The site on this alphaherpesvirus uracil-DNA glycosylase, an enzyme that removes uracil from DNA, poses a mixed chemical problem. It is built mostly of loops, where nonpolar leucine and proline side chains lie among polar and charged groups. A binder has to cover the former while giving the latter partners to replace the water they lose.

Target sequence: MPYTRHALREYERRSRVEQVLPPKADIFAWTRYAAPEDIKVVILGQDPYHSRGQAHGLAFSVNRGVPVPPSLQNIYAAVQKNFPGAPRPSHGCLEDWARRGVLLLNTSLTVRSGAPGSHSSLGWGRLVHAVLARLSAESGPLVFMLWGAHAQRAFGAAGKRHLVLTYSHPSPLSRAPFVHCTHFAEANAFLEQHGRGGVDWSIV

The binder is a nanobody (VHH), with this starting sequence: EVQLVESGGGLVQTGDSLRLSCAASGSTFGVDHSAWFRQAPGKQRELVARVSSDGSTSYADFAKVRFTISRDTAKQTVYLQMSSLRPEDTAVYYCAVDISNQLYWGQGTQVTVSS

Numbering runs sequentially along each chain and follows no antibody scheme. All structures and outcomes here come from computation, and none from experiment.

## Candidate 1

The binder takes lysine in place of Phe29 in CDR1, with threonine in place of Asn101 and leucine in place of Gln102 in CDR3. Phe29 lies against the target's Gln46, Asp47, Gly117 and Ser120. Asn101 meets target Tyr49 and Phe60 and hydrogen-bonds to Ser71 and His169, while Gln102 rests on target His50 and bonds to Ser51 and Gln54.

With these substitutions, predicted affinity falls sharply. No reliable complex emerges, so lost aromatic packing and lost hydrogen bonds are only possible causes.

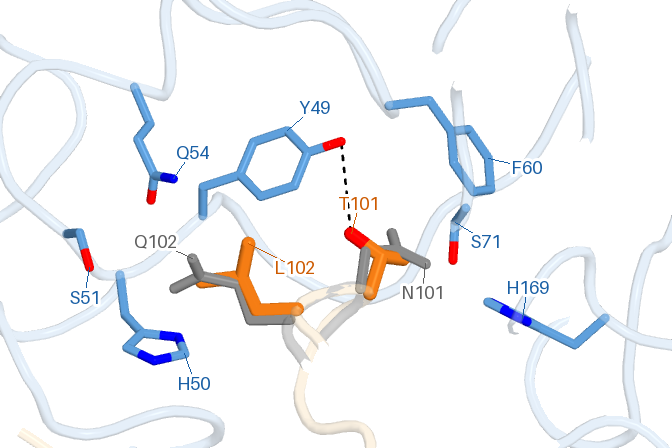
Threonine in place of Asn101 and leucine in place of Gln102 near target Tyr49, His50 and Ser71, with old side chains gray, new ones orange and target residues blue. In every panel, a dashed line is a polar contact in that particular model; only those that persist from model to model count as bonds in the text.

## Candidate 2

The binder receives tryptophan in place of Phe29 and, in CDR3, proline in place of Asp98 and glutamate in place of Tyr104. Phe29 covers the target's Gln46 region, and Asp98 and Tyr104 hydrogen-bond to target Ser171 and His50, respectively.

This variant is predicted to leave the binder far less able to bind. Its placement is uncertain, but proline cannot reproduce aspartate's hydrogen bond, and glutamate offers the histidine no ring to lean on.

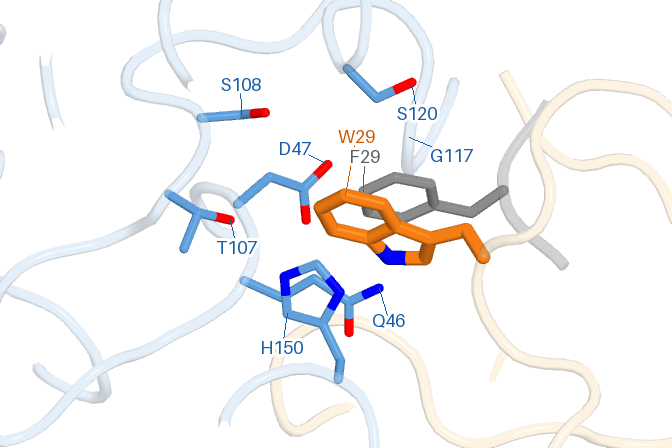
Tryptophan in place of Phe29, near target Gln46, Asp47, Gly117 and Ser120.

## Candidate 3

The same binder positions now carry leucine in place of Phe29, asparagine in place of Asp98 and arginine in place of Tyr104. Contacts around target Gln46, Ser171 and His50 are again involved.

Set against the running best, this is a much weaker binder in prediction, with no dependable bound structure. Leucine and asparagine are fairly conservative choices, but their effects cannot be separated from that of the arginine.

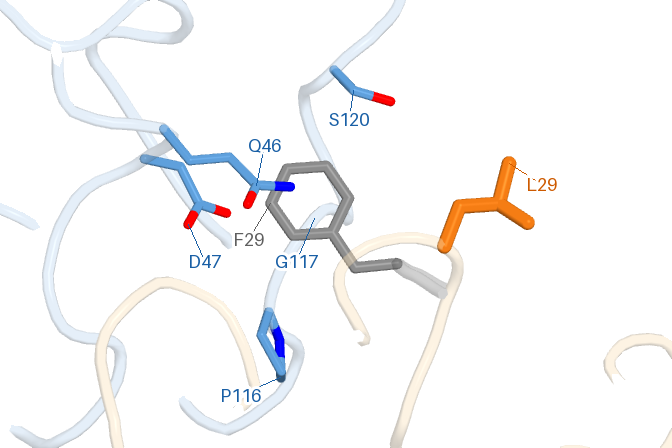
Leucine in place of Phe29, near target Gln46, Asp47 and Pro116.

## Candidate 4

CDR1 takes alanine in place of Gly26 and lysine in place of His33, and CDR2 takes tyrosine in place of Arg50. Gly26 skims the target from Gly114 to Pro116. His33 sits against target His169, Ser171, Leu173 and Ser174, and Arg50 lies along target Arg175.

So modified, the binder loses much of its computed affinity and cannot be placed with confidence. A flexible lysine may be a poor substitute for the flat histidine ring, though either other substitution could be responsible.

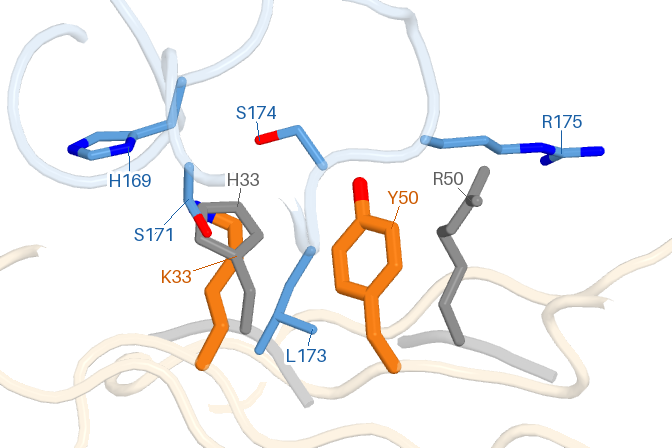
Lysine in place of His33 and tyrosine in place of Arg50, near target His169, Leu173 and Arg175.

## Candidate 5

This binder has tyrosine in place of His33 and glutamate in place of Asp98. Both original residues touch target Ser171, the aspartate through a hydrogen bond.

The pair is expected to leave the nanobody much less able to bind. No trustworthy structure shows why, but both side chains grow, which suggests crowding around that serine.

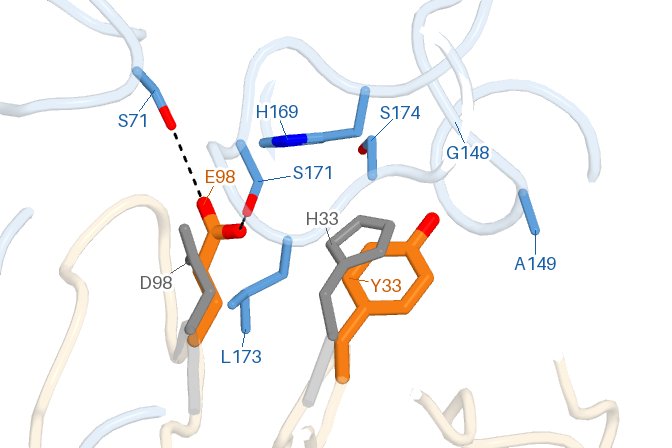
Glutamate in place of Asp98 and tyrosine in place of His33, near target His169, Ser171 and Leu173.

## Candidate 6

The substitutions are arginine in place of Ser34 in CDR1 and asparagine in place of Ser100 in CDR3. Ser34 grazes target Leu173, and Ser100 hydrogen-bonds to target Asp47.

Compared with the running best, the variant is a stronger predicted binder, and both substitutions carry forward. Asn100 rests on target Asp47 and bonds to the backbone of Asp47 and Pro48, while Arg34 still only grazes Leu173. Binder Ala35 and Asp98 settle onto that leucine, and Arg50 bonds to the backbone of target Pro172. Binder Ser27 and Thr28 lose bonds to the target backbone around Pro116. A small shift toward the leucine may explain the gain, but neither substitution can be credited alone.

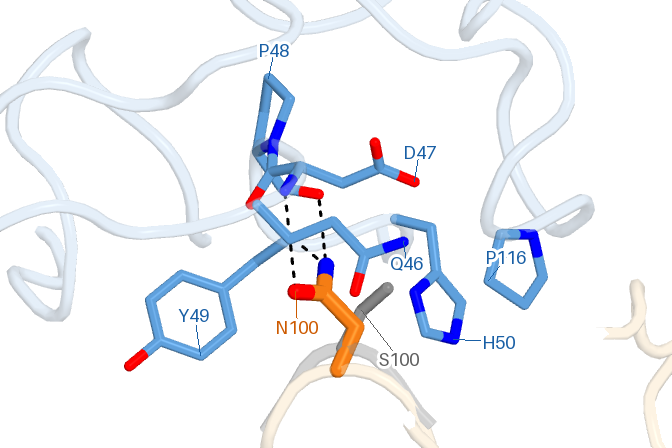
Asparagine in place of Ser100, near target Gln46, Asp47 and Pro48.

## Candidate 7

CDR1 receives proline in place of Val31, and CDR2 glycine in place of Ser52. The valine lightly touches target Gln46, as the serine does target Ser174 and Arg175.

Through these substitutions the modelled affinity rises, and the variant becomes the running best. Pro31 fits against target Gln46 and His150, while Gly52 has no lasting contact. Binder Ser27 gains a bond to target Arg112, and binder Arg50 trades backbone bonds at target Pro172 and Ser174 for bonding at Leu173. Proline may add packing and stiffen its loop, and glycine may let CDR2 adjust.

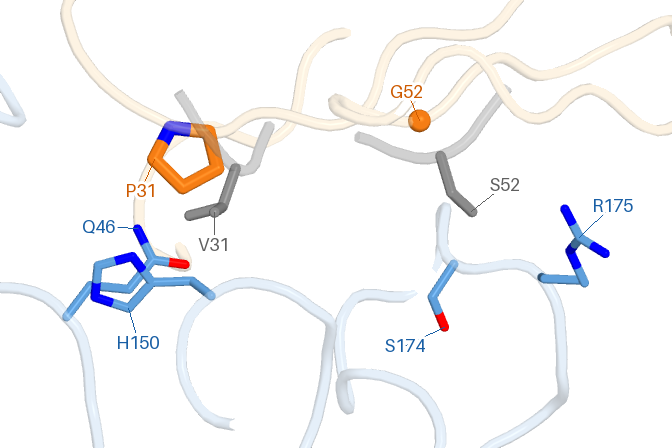
Proline in place of Val31 and glycine in place of Ser52, near target Gln46, His150, Ser174 and Arg175.

## Candidate 8

The binder carries valine in place of Arg50 and threonine in place of Asp98. Arg50 bonds to the backbone of target Leu173 and lies on Ser174 and Arg175. Asp98 bonds to target Ser171 and touches Leu173.

The variant is predicted to be far less able to bind, and its position is unresolved. These short, branched side chains probably cannot grip that target loop in the same way.

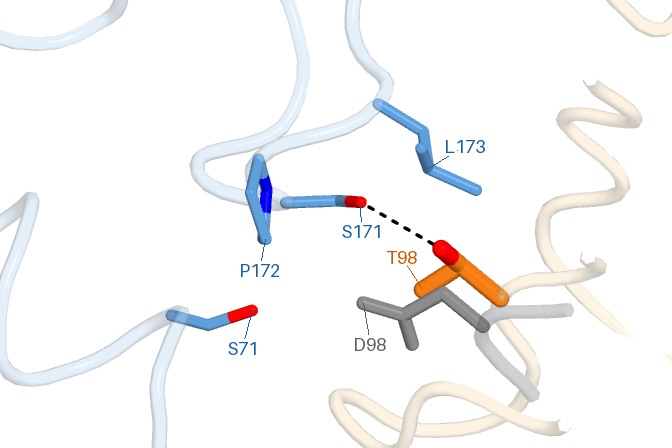
Threonine in place of Asp98, near target Ser171, Pro172 and Leu173.

## Candidate 9

CDR1 has arginine in place of Ser27 and leucine in place of Pro31, and CDR2 glutamine in place of Ser56. Ser27 bonds to target Arg112, Pro31 meets target Gln46 and His150, and Ser56 brushes target Arg175.

Set against the running best, this is a roughly equivalent predicted binder, and it is not kept. Leu31 lies on target Gln46 and Gly117, while Arg27 and Gln56 only brush target Pro116 and Arg175, respectively. Binder Val2 loses its packing with target Pro116, as does His33 with target Ser174. The substituted positions appear tolerant, unless opposing effects cancel.

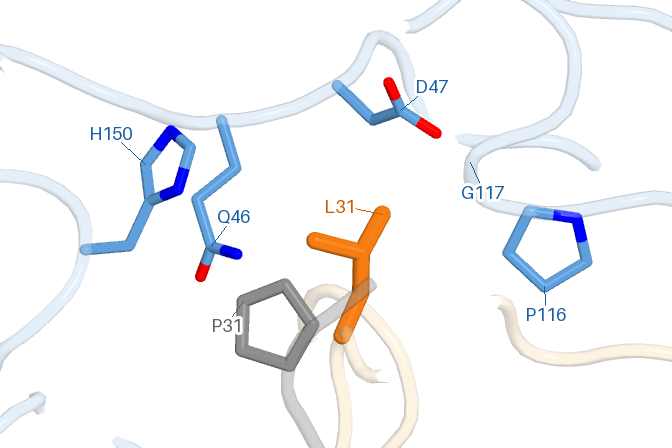
Leucine in place of Pro31, near target Gln46, Gly117 and His150.

## Candidate 10

The binder takes serine in place of Phe29, isoleucine in place of Pro31 and serine in place of Asn100. By now Phe29 only skims target Pro116. Pro31 meets target Gln46 and His150, and Asn100 bonds to target Asp47 and Pro48.

With this combination, computed affinity drops steeply and no credible complex forms. The starting design accommodates Ser100, so suspicion leans toward CDR1. Phe29 might support that loop's shape, since its slight target contact explains little.

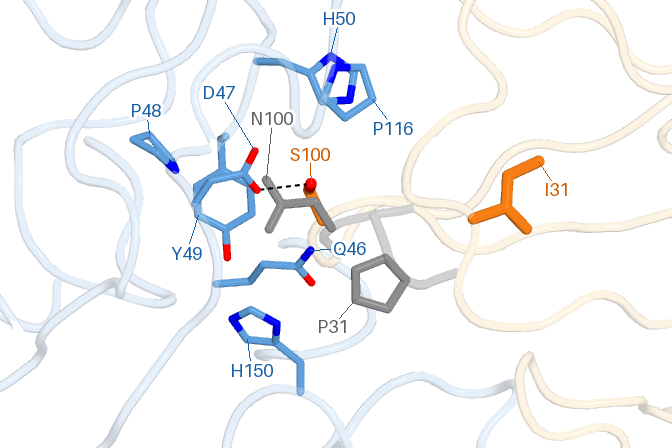
Serine in place of Asn100 and isoleucine in place of Pro31, near target Gln46, Asp47, Pro48 and His150.

## Candidate 11

Here the binder has tryptophan in place of Phe29, tyrosine in place of Asn100 and glycine in place of Leu103. Phe29 skims target Pro116, Asn100 bonds to target Asp47 and Pro48, and Leu103 in CDR3 presses on target Leu173.

These substitutions are expected to leave the binder much less able to bind. Without a reliable structure, the lost leucine pairing and crowding by larger rings both remain plausible causes.

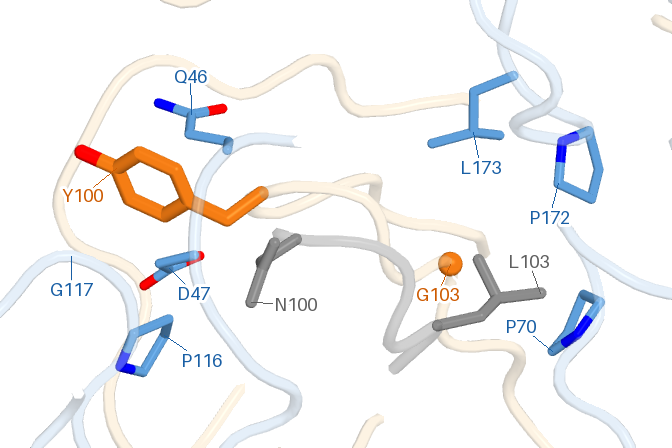
Tyrosine in place of Asn100 and glycine in place of Leu103, near target Asp47, Pro70 and Leu173.

## Candidate 12

CDR2 takes tyrosine in place of Ser53, and CDR3 valine in place of Ile99 and serine in place of Asn100. Ser53 has no consistent target contact, Ile99 rests on target Pro116, and Asn100 bonds to target Asp47 and Pro48.

Against the running best, the variant is a stronger binder in prediction, and all three substitutions carry forward. Tyr53 lightly reaches the target's helical Ala149, His150 and Arg153. Val99 stays on target Pro116, and Ser100 bonds to target Gln46 and Asp47. The added reach or the new Gln46 bond may help, and asparagine at binder position 100 is evidently dispensable.

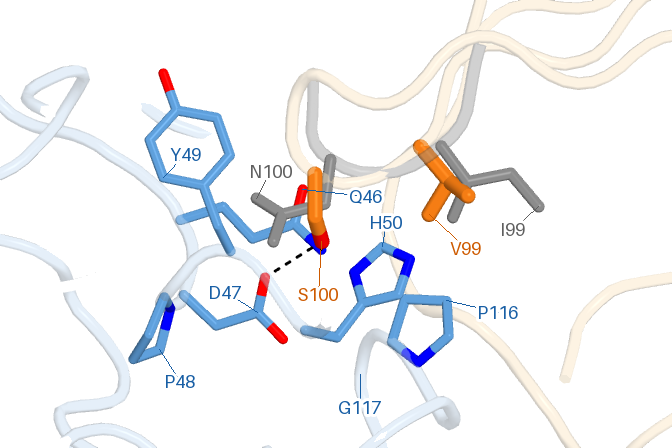
Serine in place of Asn100 and valine in place of Ile99, near target Gln46, Asp47 and Pro116.

## Candidate 13

CDR3 receives aspartate in place of both Asn101 and Tyr104. Asn101 nestles against target Tyr49, Phe60 and Ser71, bonding to the serine. Tyr104 leans on and bonds to target His50.

Modified this way, the binder suffers a large fall in predicted affinity. Asp101 keeps the asparagine's contacts, but Asp104 has no steady partner. Among other shifts, binder Ser100 loses its bond to target Gln46, and binder Gln102 gains one to target His50. Losing the tyrosine ring is a likely cost, as is placing a charge beside aromatic residues.

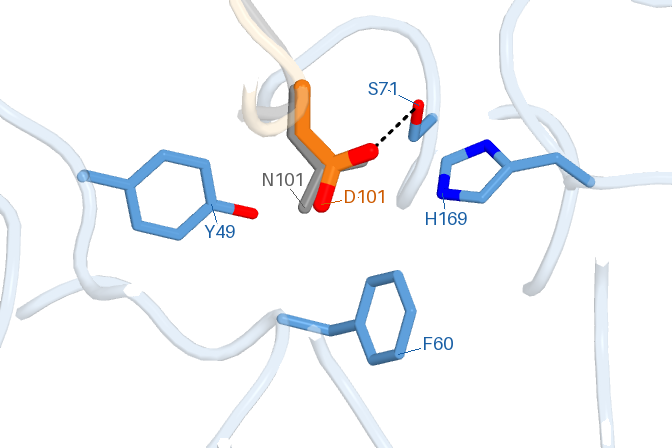
Aspartate in place of Asn101, near target Tyr49, Phe60 and Ser71.

## Candidate 14

The binder has threonine in place of Tyr53, isoleucine in place of Val97 and arginine in place of Asn101. Tyr53 brushes the target helix around His150, Val97 in CDR3 grazes target Leu173, and Asn101 sits among target Tyr49, Phe60 and Ser71.

The variant is modelled as far less able to bind. Thr53 brushes only target Ala149, and Ile97 still grazes the leucine. Arg101 keeps the packing and forms a salt bridge and backbone bond with target Asp47, but gives up the Ser71 bond. Binder His33 loses packing with target Ser174, and Ser100 its bond to target Gln46. Arginine's bulk may disturb its neighbours more than the salt bridge repays.

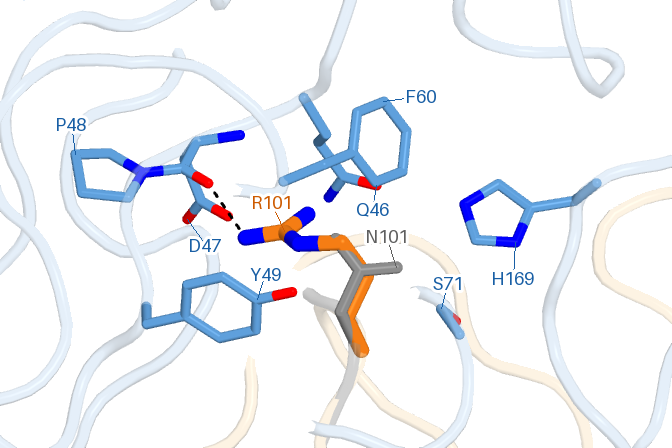
Arginine in place of Asn101, near target Asp47, Tyr49, Phe60 and Ser71.

## Candidate 15

CDR2 carries tyrosine in place of Arg50 and isoleucine in place of Asp54. Arg50 bonds to the backbone of target Leu173 and lies against Ser174 and the like-charged Arg175. Asp54 lightly touches target Ala149 and Arg153.

Beside the running best, this is a much weaker predicted binder, with no convincing placement. Any relief of charge repulsion may be outweighed by losing arginine's hold on the backbone, though the isoleucine could also contribute.

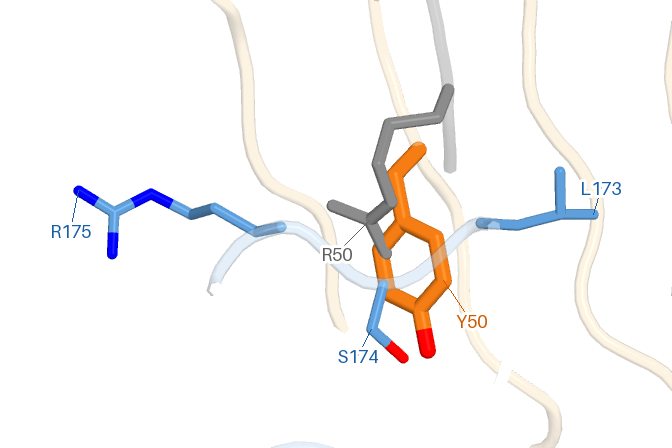
Tyrosine in place of Arg50, near target Leu173, Ser174 and Arg175.

## Candidate 16

CDR2 takes lysine in place of Arg50 and glycine in place of Ser56. Arg50 engages the target from Leu173 to Arg175, and Ser56 now hydrogen-bonds to target Arg175.

Through these substitutions, predicted affinity holds about steady, and the running best stands. Lys50 bonds to the backbone of target Pro172 and Ser174 and rests on Leu173. Gly56 only brushes target Arg175, while binder Ser27 gains a bond to the backbone of target Pro116. Another long, positively charged hydrogen-bond donor seems able to do arginine's job.

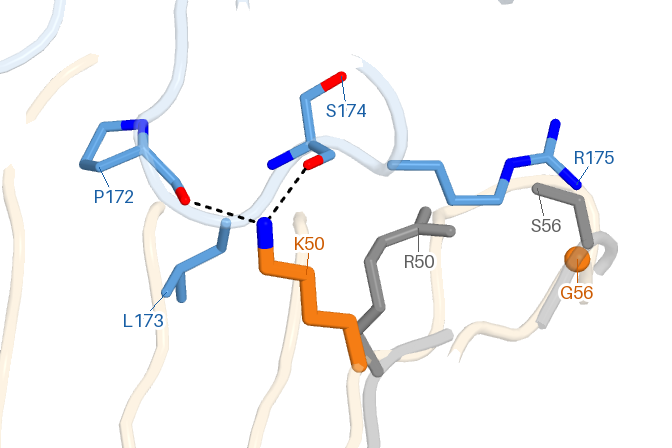
Lysine in place of Arg50 and glycine in place of Ser56, near target Pro172, Leu173, Ser174 and Arg175.

## The resulting design

Candidate 12 is the best overall and is predicted to bind far better than the start, with a confidently modelled interface. It differs from the starting binder by Pro31, Arg34, Gly52, Tyr53 and Val99.

Final sequence: EVQLVESGGGLVQTGDSLRLSCAASGSTFGPDHRAWFRQAPGKQRELVARVGYDGSTSYADFAKVRFTISRDTAKQTVYLQMSSLRPEDTAVYYCAVDVSNQLYWGQGTQVTVSS

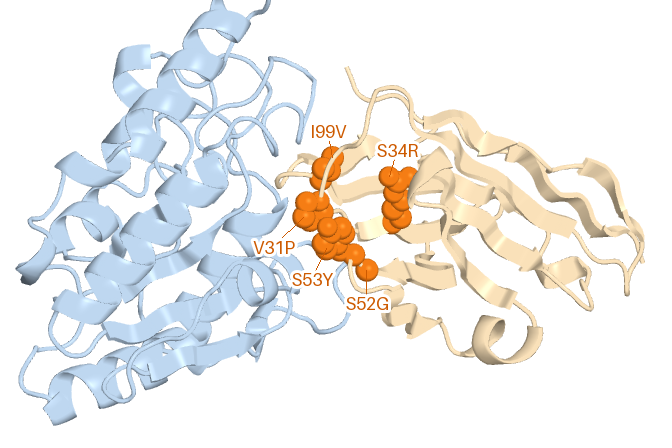
The whole final complex, with the target pale blue, the binder pale orange and side chains that differ from the start as orange spheres.

The predictions favor a binder that surrounds target Leu173 with nonpolar side chains, here Ala35, Phe37, Ala96 and Leu103, and satisfies the polar groups nearby. That means keeping binder His33 and Asp98 beside target Ser171, with arginine or lysine at binder position 50 to reach the backbone.

Elsewhere on the binder, they favor a small polar residue at 100 for target Asp47, and neutral Asn101 for target Tyr49, Phe60 and Ser71. Binder Gln102 and Tyr104 suit target His50, and an aliphatic residue at 99 suits target Pro116. Proline, or perhaps leucine, at binder position 31 covers target Gln46.

Predicted gains come with modest changes at binder positions 99 and 100 and substitutions at lightly engaged positions. Every combination that replaces binder Phe29, His33, Asp98, Asn101, Gln102, Leu103 or Tyr104, or removes the positive charge at 50, fares far worse. None of these substitutions is tested alone, so individual blame is uncertain, but the predictions favor avoiding them and exploring the edge of the interface.